Target, a HicA-family addiction module toxin: MTRQQEILKKLRKAARSAGYTFEFSRSGGNHDIYDLDGVMIVVPRHRDINELTAVSIYKAAETKLGEKWWK

Starting antibody Fv: VH: QVQLVESGGGVVQPGRSLRLSCASSGFTFSSYFMHWVRQPPGKGLEWVAFIYEYVDFKYYSDSVKGRFTISRDNSKNTVYLQMNSLRAEDTALYYCAREVMTRGRRSVIKYWGQGTLVTVSS VL: EIVLTQSPSSLSASVQDRVTITCRASQVVDNFLAWFQQKPGKAPKLLIYAASSLQSGVPSRFRGSGSGTDFTLTISSLQPEDFATYYCQQSYSLGYTFGGGTKVDIK

This is the structural model for those sequences.
């Protein structure tokens, strides 16, 4: 399990380092929708997120942050 | 040069099933919401469902919930709508559409296919 | 579900008239409101997003305004190519909805 806060912190840090914005867009009920400089990132509203879901979130960001950027 | 092409429409009897496909090209749909929107002949637009690729995030209108299933095959850049227990009121032109992020941290349905006609009649 | 009520359901107007179409939401939708134009036999075309932002390539005679629950699409000087049906659409909550449409006929 990975904390949602850690996923968001990692995305914000990597986006800043790459010169991209990462900003909240809107709520989708049990998910929040973020704008990674024109790329849609959907994050579940849970304190703890399972590892497969965490990897899926990171994979959604690969277009901007690079292949396997979270490793 | 985003293109969306729907297929699988036809004439079916009430209670039968049909599967629609939406093939996309010219852009990856994996970071966006893909939608089905239908329009009964001579009537207005009705939103049906959307799906996101990475995180399991999909939602259905109340009118189709429990009967329709939206799914995707990312290796084929294709979204599907499995329509079960079809009713006369499901008769419509079915559009596939793409929701994209725009300025101001807002997303919007921007790209539309040509539609595929589904007719449910006895 | 959030119901969008468009008014009027249809209208006829002359070229160069100012046309105003309203959309009222049953609940607050903030600025998650878009306007689409649809001509017979064609897919809808995005005009306005975020209540008031003009989509690229859309003529400046189209203007969106409002927030919360009450929204307006205005065409400042109607042109022959503006004959179409117009829809508002909300994405504030899950279960997106469209308004019932407003058909604009050119006299």

The binding site spans a run of target strands, including Glu23 to Gly28, Ile33, Asp35 and Met40 to Pro44, and the neighboring helical surface from Thr53 to Thr63. Antibody residues are marked VH or VL, unmarked residues belong to the target, and numbering is sequential along each chain. All structures and binding effects described here come from computation, not measurement. Each design is made from, and compared with, the best one so far, called the parent sequence.

## Design 1

Modeling suggests that, with VH Tyr32→Ile/Phe33→Gln/Tyr52→Gln, the antibody loses much of its affinity. In the parent sequence, VH Phe33 rests on Ile33, Met40 and Val42, while VH Tyr52 lies against the last two and hydrogen-bonds to their backbone. VH Tyr32 only grazes the target. No reliable complex emerges, plausibly because polar glutamines cover this hydrophobic patch poorly.

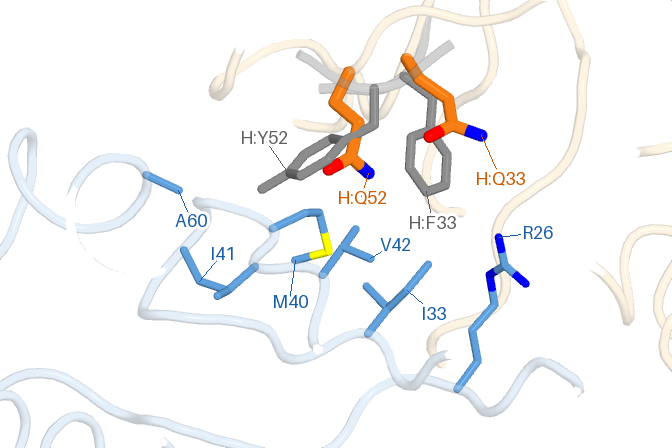
VH Tyr52→Gln/Phe33→Gln beside Ile33, Met40 and Val42, with old side chains gray, new ones orange and target residues blue. Only one of the repeated predictions is pictured each time, with dashes for its possible hydrogen bonds; the text follows the consensus of the predictions, so the two can differ.

## Design 2

VH Tyr52→Gln/Phe57→Ser/Arg106→Leu leaves the antibody a far weaker predicted binder, with no dependable pose. Two rings are removed from around Val42, including that of VH Phe57, which also meets Gly28 and His31. VH Arg106 had hydrogen-bonded to the Ser25 backbone, which a leucine side chain cannot do.

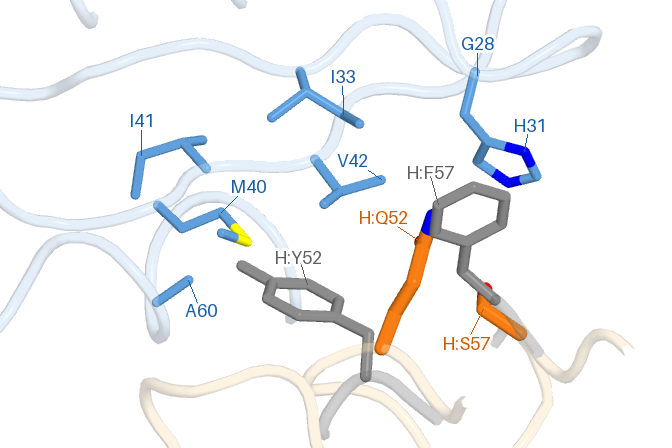
VH Tyr52→Gln/Phe57→Ser laid onto the parent pose, near His31, Met40 and Val42.

## Design 3

VH Tyr54→Arg/Phe57→Ser with VL Ser91→Arg may render the antibody far less potent at binding. The model cannot place it with confidence. VH Tyr54 had lain on Ser56, Lys59 and Ala60, and VL Ser91 had made a backbone hydrogen bond to Arg26. Both new arginines would approach positive target residues, so repulsion may compound the loss of the VH Phe57 ring.

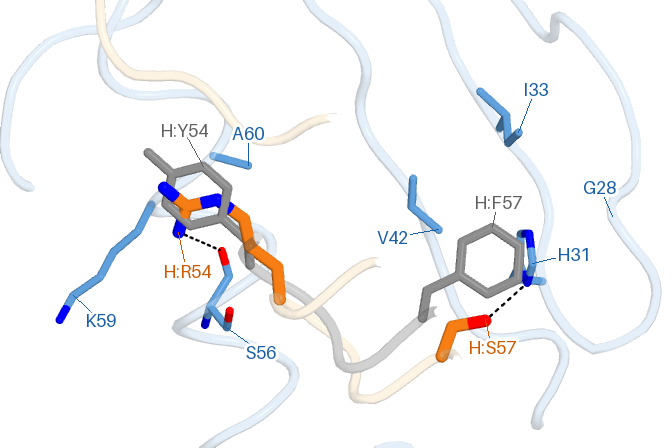
VH Tyr54→Arg/Phe57→Ser near His31, Val42, Lys59 and Ala60.

## Design 4

Here the model tests VH Tyr52→Ile/Phe57→Leu/Thr102→Ser, which appears to impair binding severely and gives no trustworthy pose. VH Thr102 only brushes Asp35, so the two aromatic positions are the likelier cause. Their replacements remain hydrophobic, suggesting that ring shape or the tyrosine's hydrogen bonding also matters around Val42.

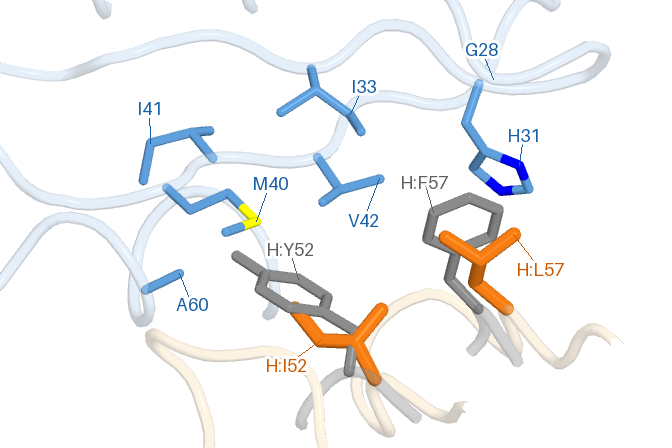
VH Tyr52→Ile/Phe57→Leu near His31, Met40 and Val42.

## Design 5

With VH Tyr32→Phe/Val55→Arg/Met101→Arg, modeled affinity falls steeply, and the bound position is uncertain. The first mutation is conservative and peripheral. The others put long, charged side chains where VH Val55 had fitted against Val42 and Pro44, and VH Met101 against Asp35, Gly38 and Met40. Burying those charges is probably costly, even with Asp35 nearby.

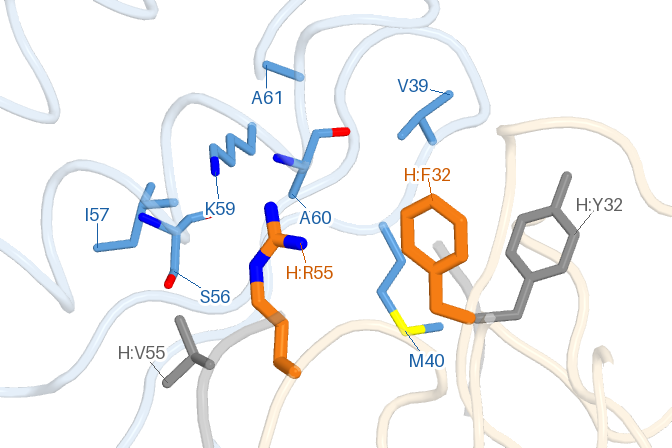
VH Val55→Arg/Tyr32→Phe superimposed on the parent pose, near Met40, Ser56, Ile57 and Ala60.

## Design 6

VH Asp56→Ser/Arg105→Thr with VL Phe32→Tyr leaves an about equally good binder in the prediction, and the parent sequence is kept. VH Thr105 gives up the salt bridge to Glu23 but retains the backbone hydrogen bond to Ser25 and lies against Glu23, Ser25 and Asp35. VL Tyr32 still covers Arg26, and VH position 56 still skims His31. The salt bridge thus seems dispensable in this combination.

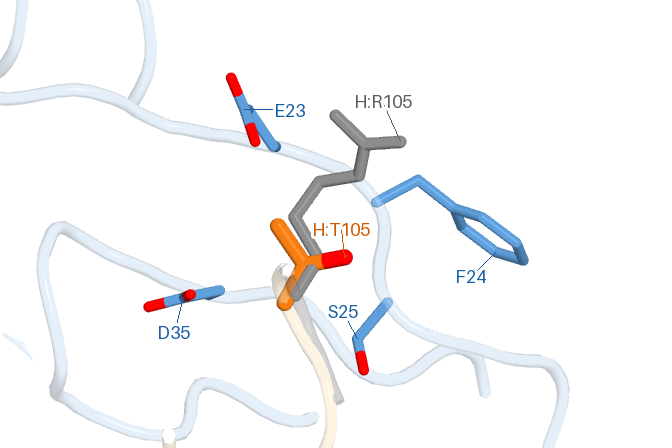
VH Arg105→Thr beside Glu23, Ser25 and Asp35.

## Design 7

VH Tyr54→Asn/Val55→Ile/Met101→Phe is expected to make the antibody much less potent. VH Asn54 gains a backbone hydrogen bond to Ser56 but loses Lys59. VH Ile55 additionally reaches Ser56, and VH Phe101 adds Ser25 and Val39. Elsewhere, VH Arg105 forms a salt bridge with Asp35, while VH Phe57 leaves Gly28. The added contacts may not repay the missing tyrosine, or the larger side chains may fit poorly.

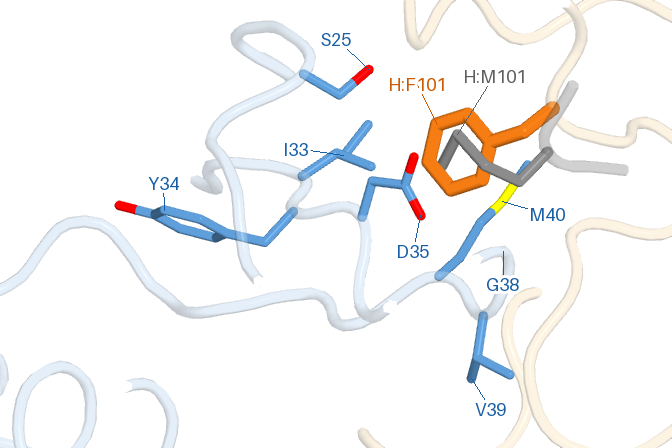
VH Met101→Phe among Ser25, Asp35, Val39 and Met40.

## Design 8

The next design, VH Tyr52→Glu/Thr102→Asn/Arg105→Ser, appears to weaken binding greatly, and no convincing complex is found. Besides altering residues near Asp35 and Glu23, it replaces the ring on Met40 and Val42 with a carboxylate. Glutamate suits neither their nonpolar side chains nor their backbone carbonyls, making it the leading suspect.

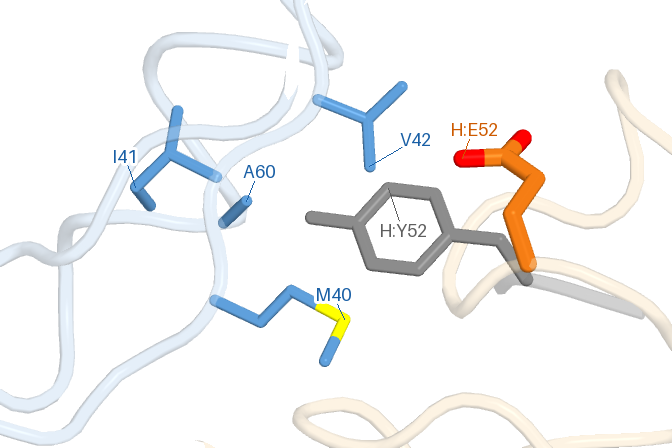
VH Tyr52→Glu laid onto the parent pose, beside Met40 and Val42.

## Design 9

Modeling suggests that VH Met34→Asp/Met101→Leu/Ile109→Leu costs the antibody much of its affinity. The contacts do not explain this: VH Leu101 keeps the methionine's partners and adds Val39, and the other positions make no steady target contact. VH position 34 normally points into the domain core, where aspartate could disturb the fold.

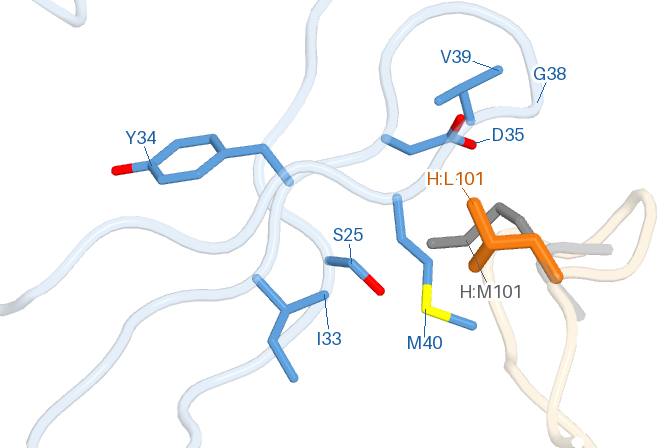
VH Met101→Leu near Asp35, Gly38, Val39 and Met40.

## Design 10

VH Val55→Ile/Ser107→Val with VL Phe32→His yields a much weaker predicted binder. VH Ile55 keeps Val42 and Pro44, but Arg26 loses its hydrogen bond from VH Ser107, its close contact with VL Phe32 and its salt bridge with VH Glu99. VH Phe33 also parts from Val42. Loosening the hold on Arg26 probably contributes to the decline.

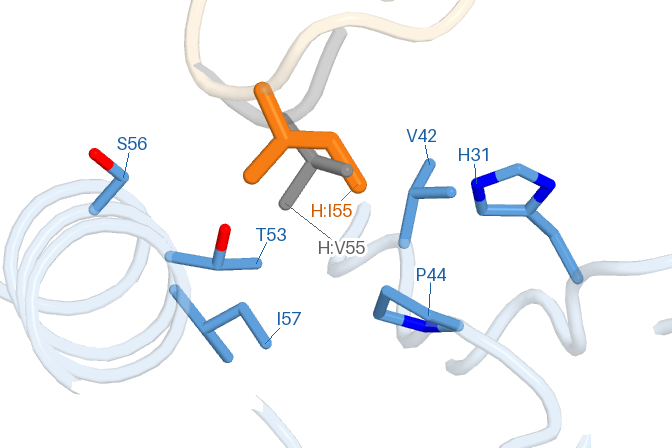
VH Val55→Ile near Val42, Pro44 and Ile57.

## Design 11

VH Ser31→Asn/Tyr54→Trp with VL Leu94→Ile may leave the antibody far less potent, and its pose is unresolved. VH Ser31 had lightly touched Val39, Met40 and Ala60, and VL Leu94 had rested on Gly28. Tryptophan preserves aromatic character at VH position 54 but may fit the helix less well than tyrosine, though any of the three mutations could be responsible.

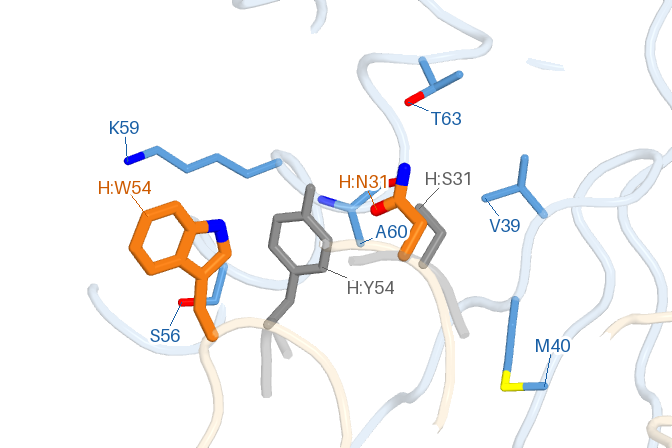
VH Ser31→Asn/Tyr54→Trp superimposed on the parent pose, near Met40, Lys59 and Ala60.

## Design 12

In the model, VH Tyr54→Gly/Ser107→Asp with VL Tyr96→Gly sharply impairs binding and leaves no credible pose. The glycines remove both the ring on the helix and the hydrogen bond from VL Tyr96 to Arg26. Aspartate could in principle pair with Arg26, as VH Ser107 did by hydrogen bonding, but it does not rescue this combination.

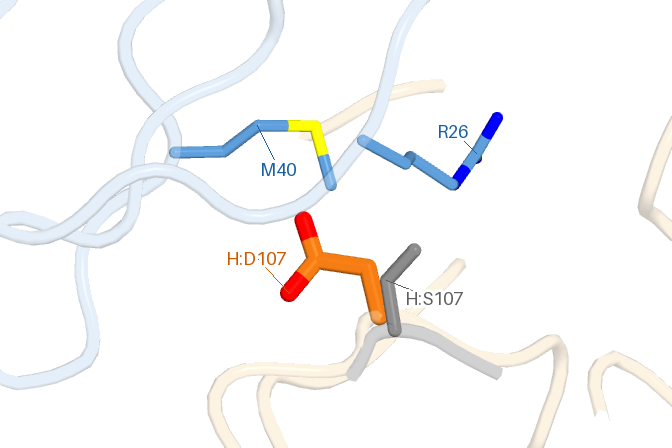
VH Ser107→Asp laid onto the parent pose, with Arg26 and Met40.

## Design 13

Modeling suggests that, with VH Phe29→Ser and VL Ser53→Asn/Gly95→Ser, the antibody gains affinity. None of these positions steadily touches the target before or after mutation. However, VH Phe57 now reaches Ile33, VH Tyr59 hydrogen-bonds to the Gly28 backbone, and VL Leu94 meets Arg26. The effect is presumably indirect, perhaps through loop shape. All three mutations pass into the new parent sequence.

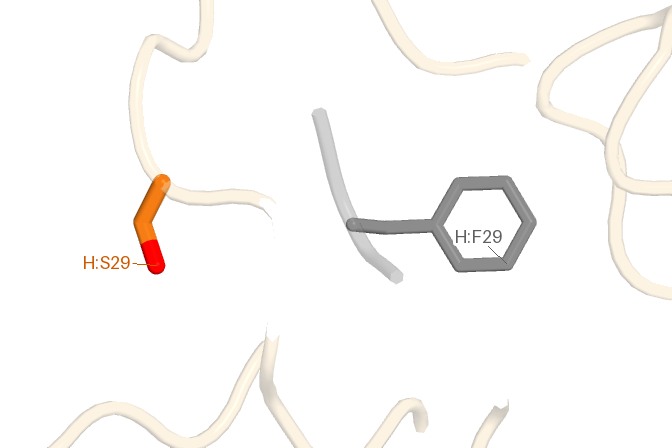
VH Phe29→Ser, with the earlier antibody laid onto the new pose and no target residue close enough to draw.

## Design 14

VH Tyr54→Lys/Tyr59→Phe/Arg105→Leu makes a far weaker predicted binder that cannot be placed reliably. Lysine would bring positive charge beside Lys59 where a ring had been. Phenylalanine lacks the hydroxyl that bonds to Gly28, and leucine cannot form the salt bridge to Glu23. Design 6 tolerates losing that bridge, which points more toward the two tyrosines.

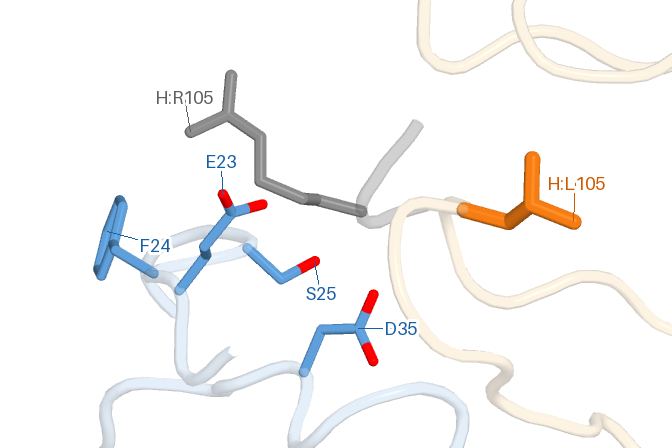
VH Arg105→Leu superimposed on the parent pose, near Glu23, Ser25 and Asp35.

## Design 15

VH Phe33→Trp/Val55→Leu/Arg105→Asn may reduce binding potency greatly, with no well-defined complex predicted. VH Phe33 and VH Val55 both touch Val42 in the parent sequence, so enlarging them together could crowd that surface. Asparagine also gives up the charge pairing with Glu23.

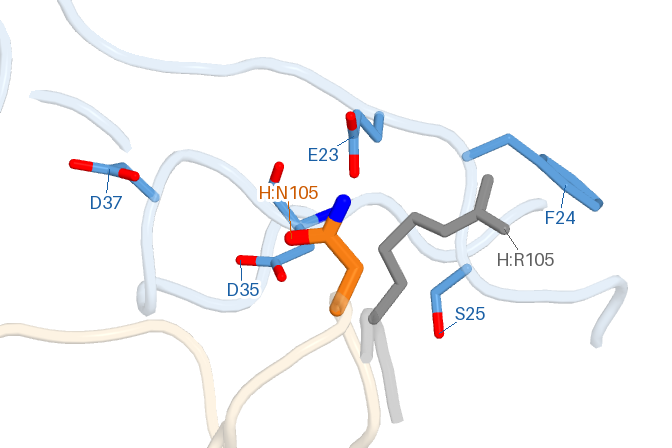
VH Arg105→Asn laid onto the parent pose, near Glu23, Ser25 and Asp35.

## Design 16

Modeled next is VH Ser30→Tyr/Phe57→Tyr/Arg105→Ile, which appears to impair binding, though less drastically. VH Ile105 keeps the packing and the backbone bond to Ser25 but not the salt bridge, and VH Tyr30 loses a faint contact with Thr63. VH Tyr57 hydrogen-bonds to the Gly28 backbone and leaves Ile33. Meanwhile, the bonds from VH Tyr59 to Gly28 and VH Asp56 to His31 disappear, as does the VL Leu94 contact with Arg26. The new hydroxyl may simply displace an existing partner of Gly28.

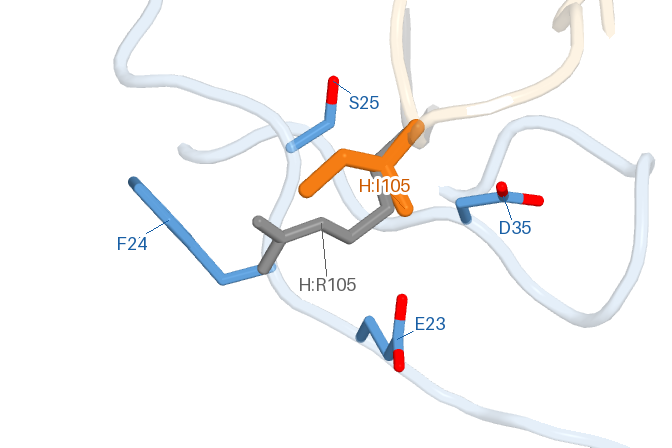
VH Arg105→Ile beside Glu23, Ser25 and Asp35.

## Design 17

With VH Ser31→Ala/Tyr32→Ser and VL Leu94→Phe, predicted affinity rises. VL Phe94 keeps Arg26 and Gly28 and extends to Ile33, which VH Phe57 relinquishes. VH Ala31 loses the serine's hydrogen bond to the Met40 backbone, VH Ser32 still grazes Met40, and VH Asp56 loses its bond to His31. VH Val55 shifts from Val42 to Pro44 and Ile57. The broader ring is a plausible source of the gain, but it is not tested alone. All three mutations are kept.

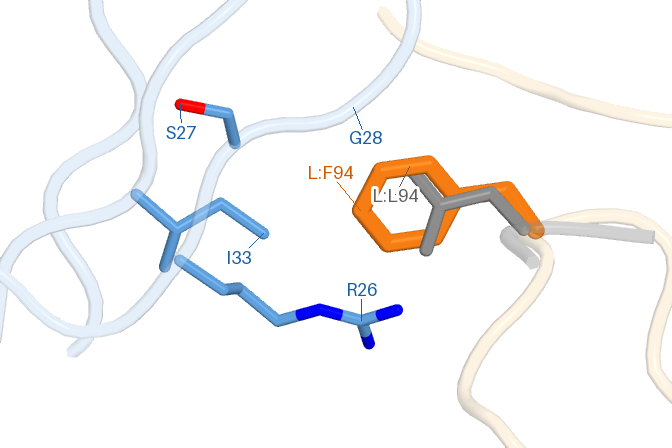
VL Leu94→Phe beside Arg26, Gly28 and Ile33.

## What the target asks of a binder

Design 17 is the best overall, with a confidently modeled interface and stronger predicted binding than the starting antibody. It carries VH Phe29→Ser/Ser31→Ala/Tyr32→Ser and VL Ser53→Asn/Leu94→Phe/Gly95→Ser.

Final sequence: VH: QVQLVESGGGVVQPGRSLRLSCASSGFTSSASFMHWVRQPPGKGLEWVAFIYEYVDFKYYSDSVKGRFTISRDNSKNTVYLQMNSLRAEDTALYYCAREVMTRGRRSVIKYWGQGTLVTVSS VL: EIVLTQSPSSLSASVQDRVTITCRASQVVDNFLAWFQQKPGKAPKLLIYAASNLQSGVPSRFRGSGSGTDFTLTISSLQPEDFATYYCQQSYSFSYTFGGGTKVDIK

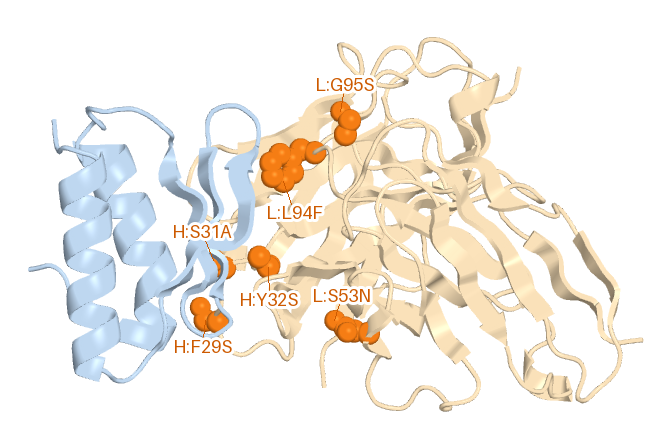
The final complex, with the target pale blue, the antibody pale orange and side chains that differ from the start as orange spheres.

The predictions favor aromatic cover for the strand surface around Ile33, Met40 and Val42, supplied by VH Phe33, VH Phe57 and VH Tyr52, which also hydrogen-bonds to the target backbone. They favor tyrosine at VH 54 against Lys59 and Ala60, a compact valine at VH 55 near Pro44 and Ile57, and a flexible methionine at VH 101 against Asp35, Gly38 and Met40.

Arg26 is best served by rings at VL 32 and VL 94, together with backbone hydrogen bonds from VL Ser91 and VL Tyr92. VH Arg105 pairs with Glu23 and bonds through its backbone to Ser25, although threonine is tolerated there in one combination. Small residues at VH 29, 31 and 32 accompany the predicted gains.

The models disfavor stripping the central rings, crowding or charging the hydrophobic patch, loosening the hold on Arg26, and placing positive charge beside Arg26 or Lys59. Because every design combines mutations, each preference for a single position remains an inference.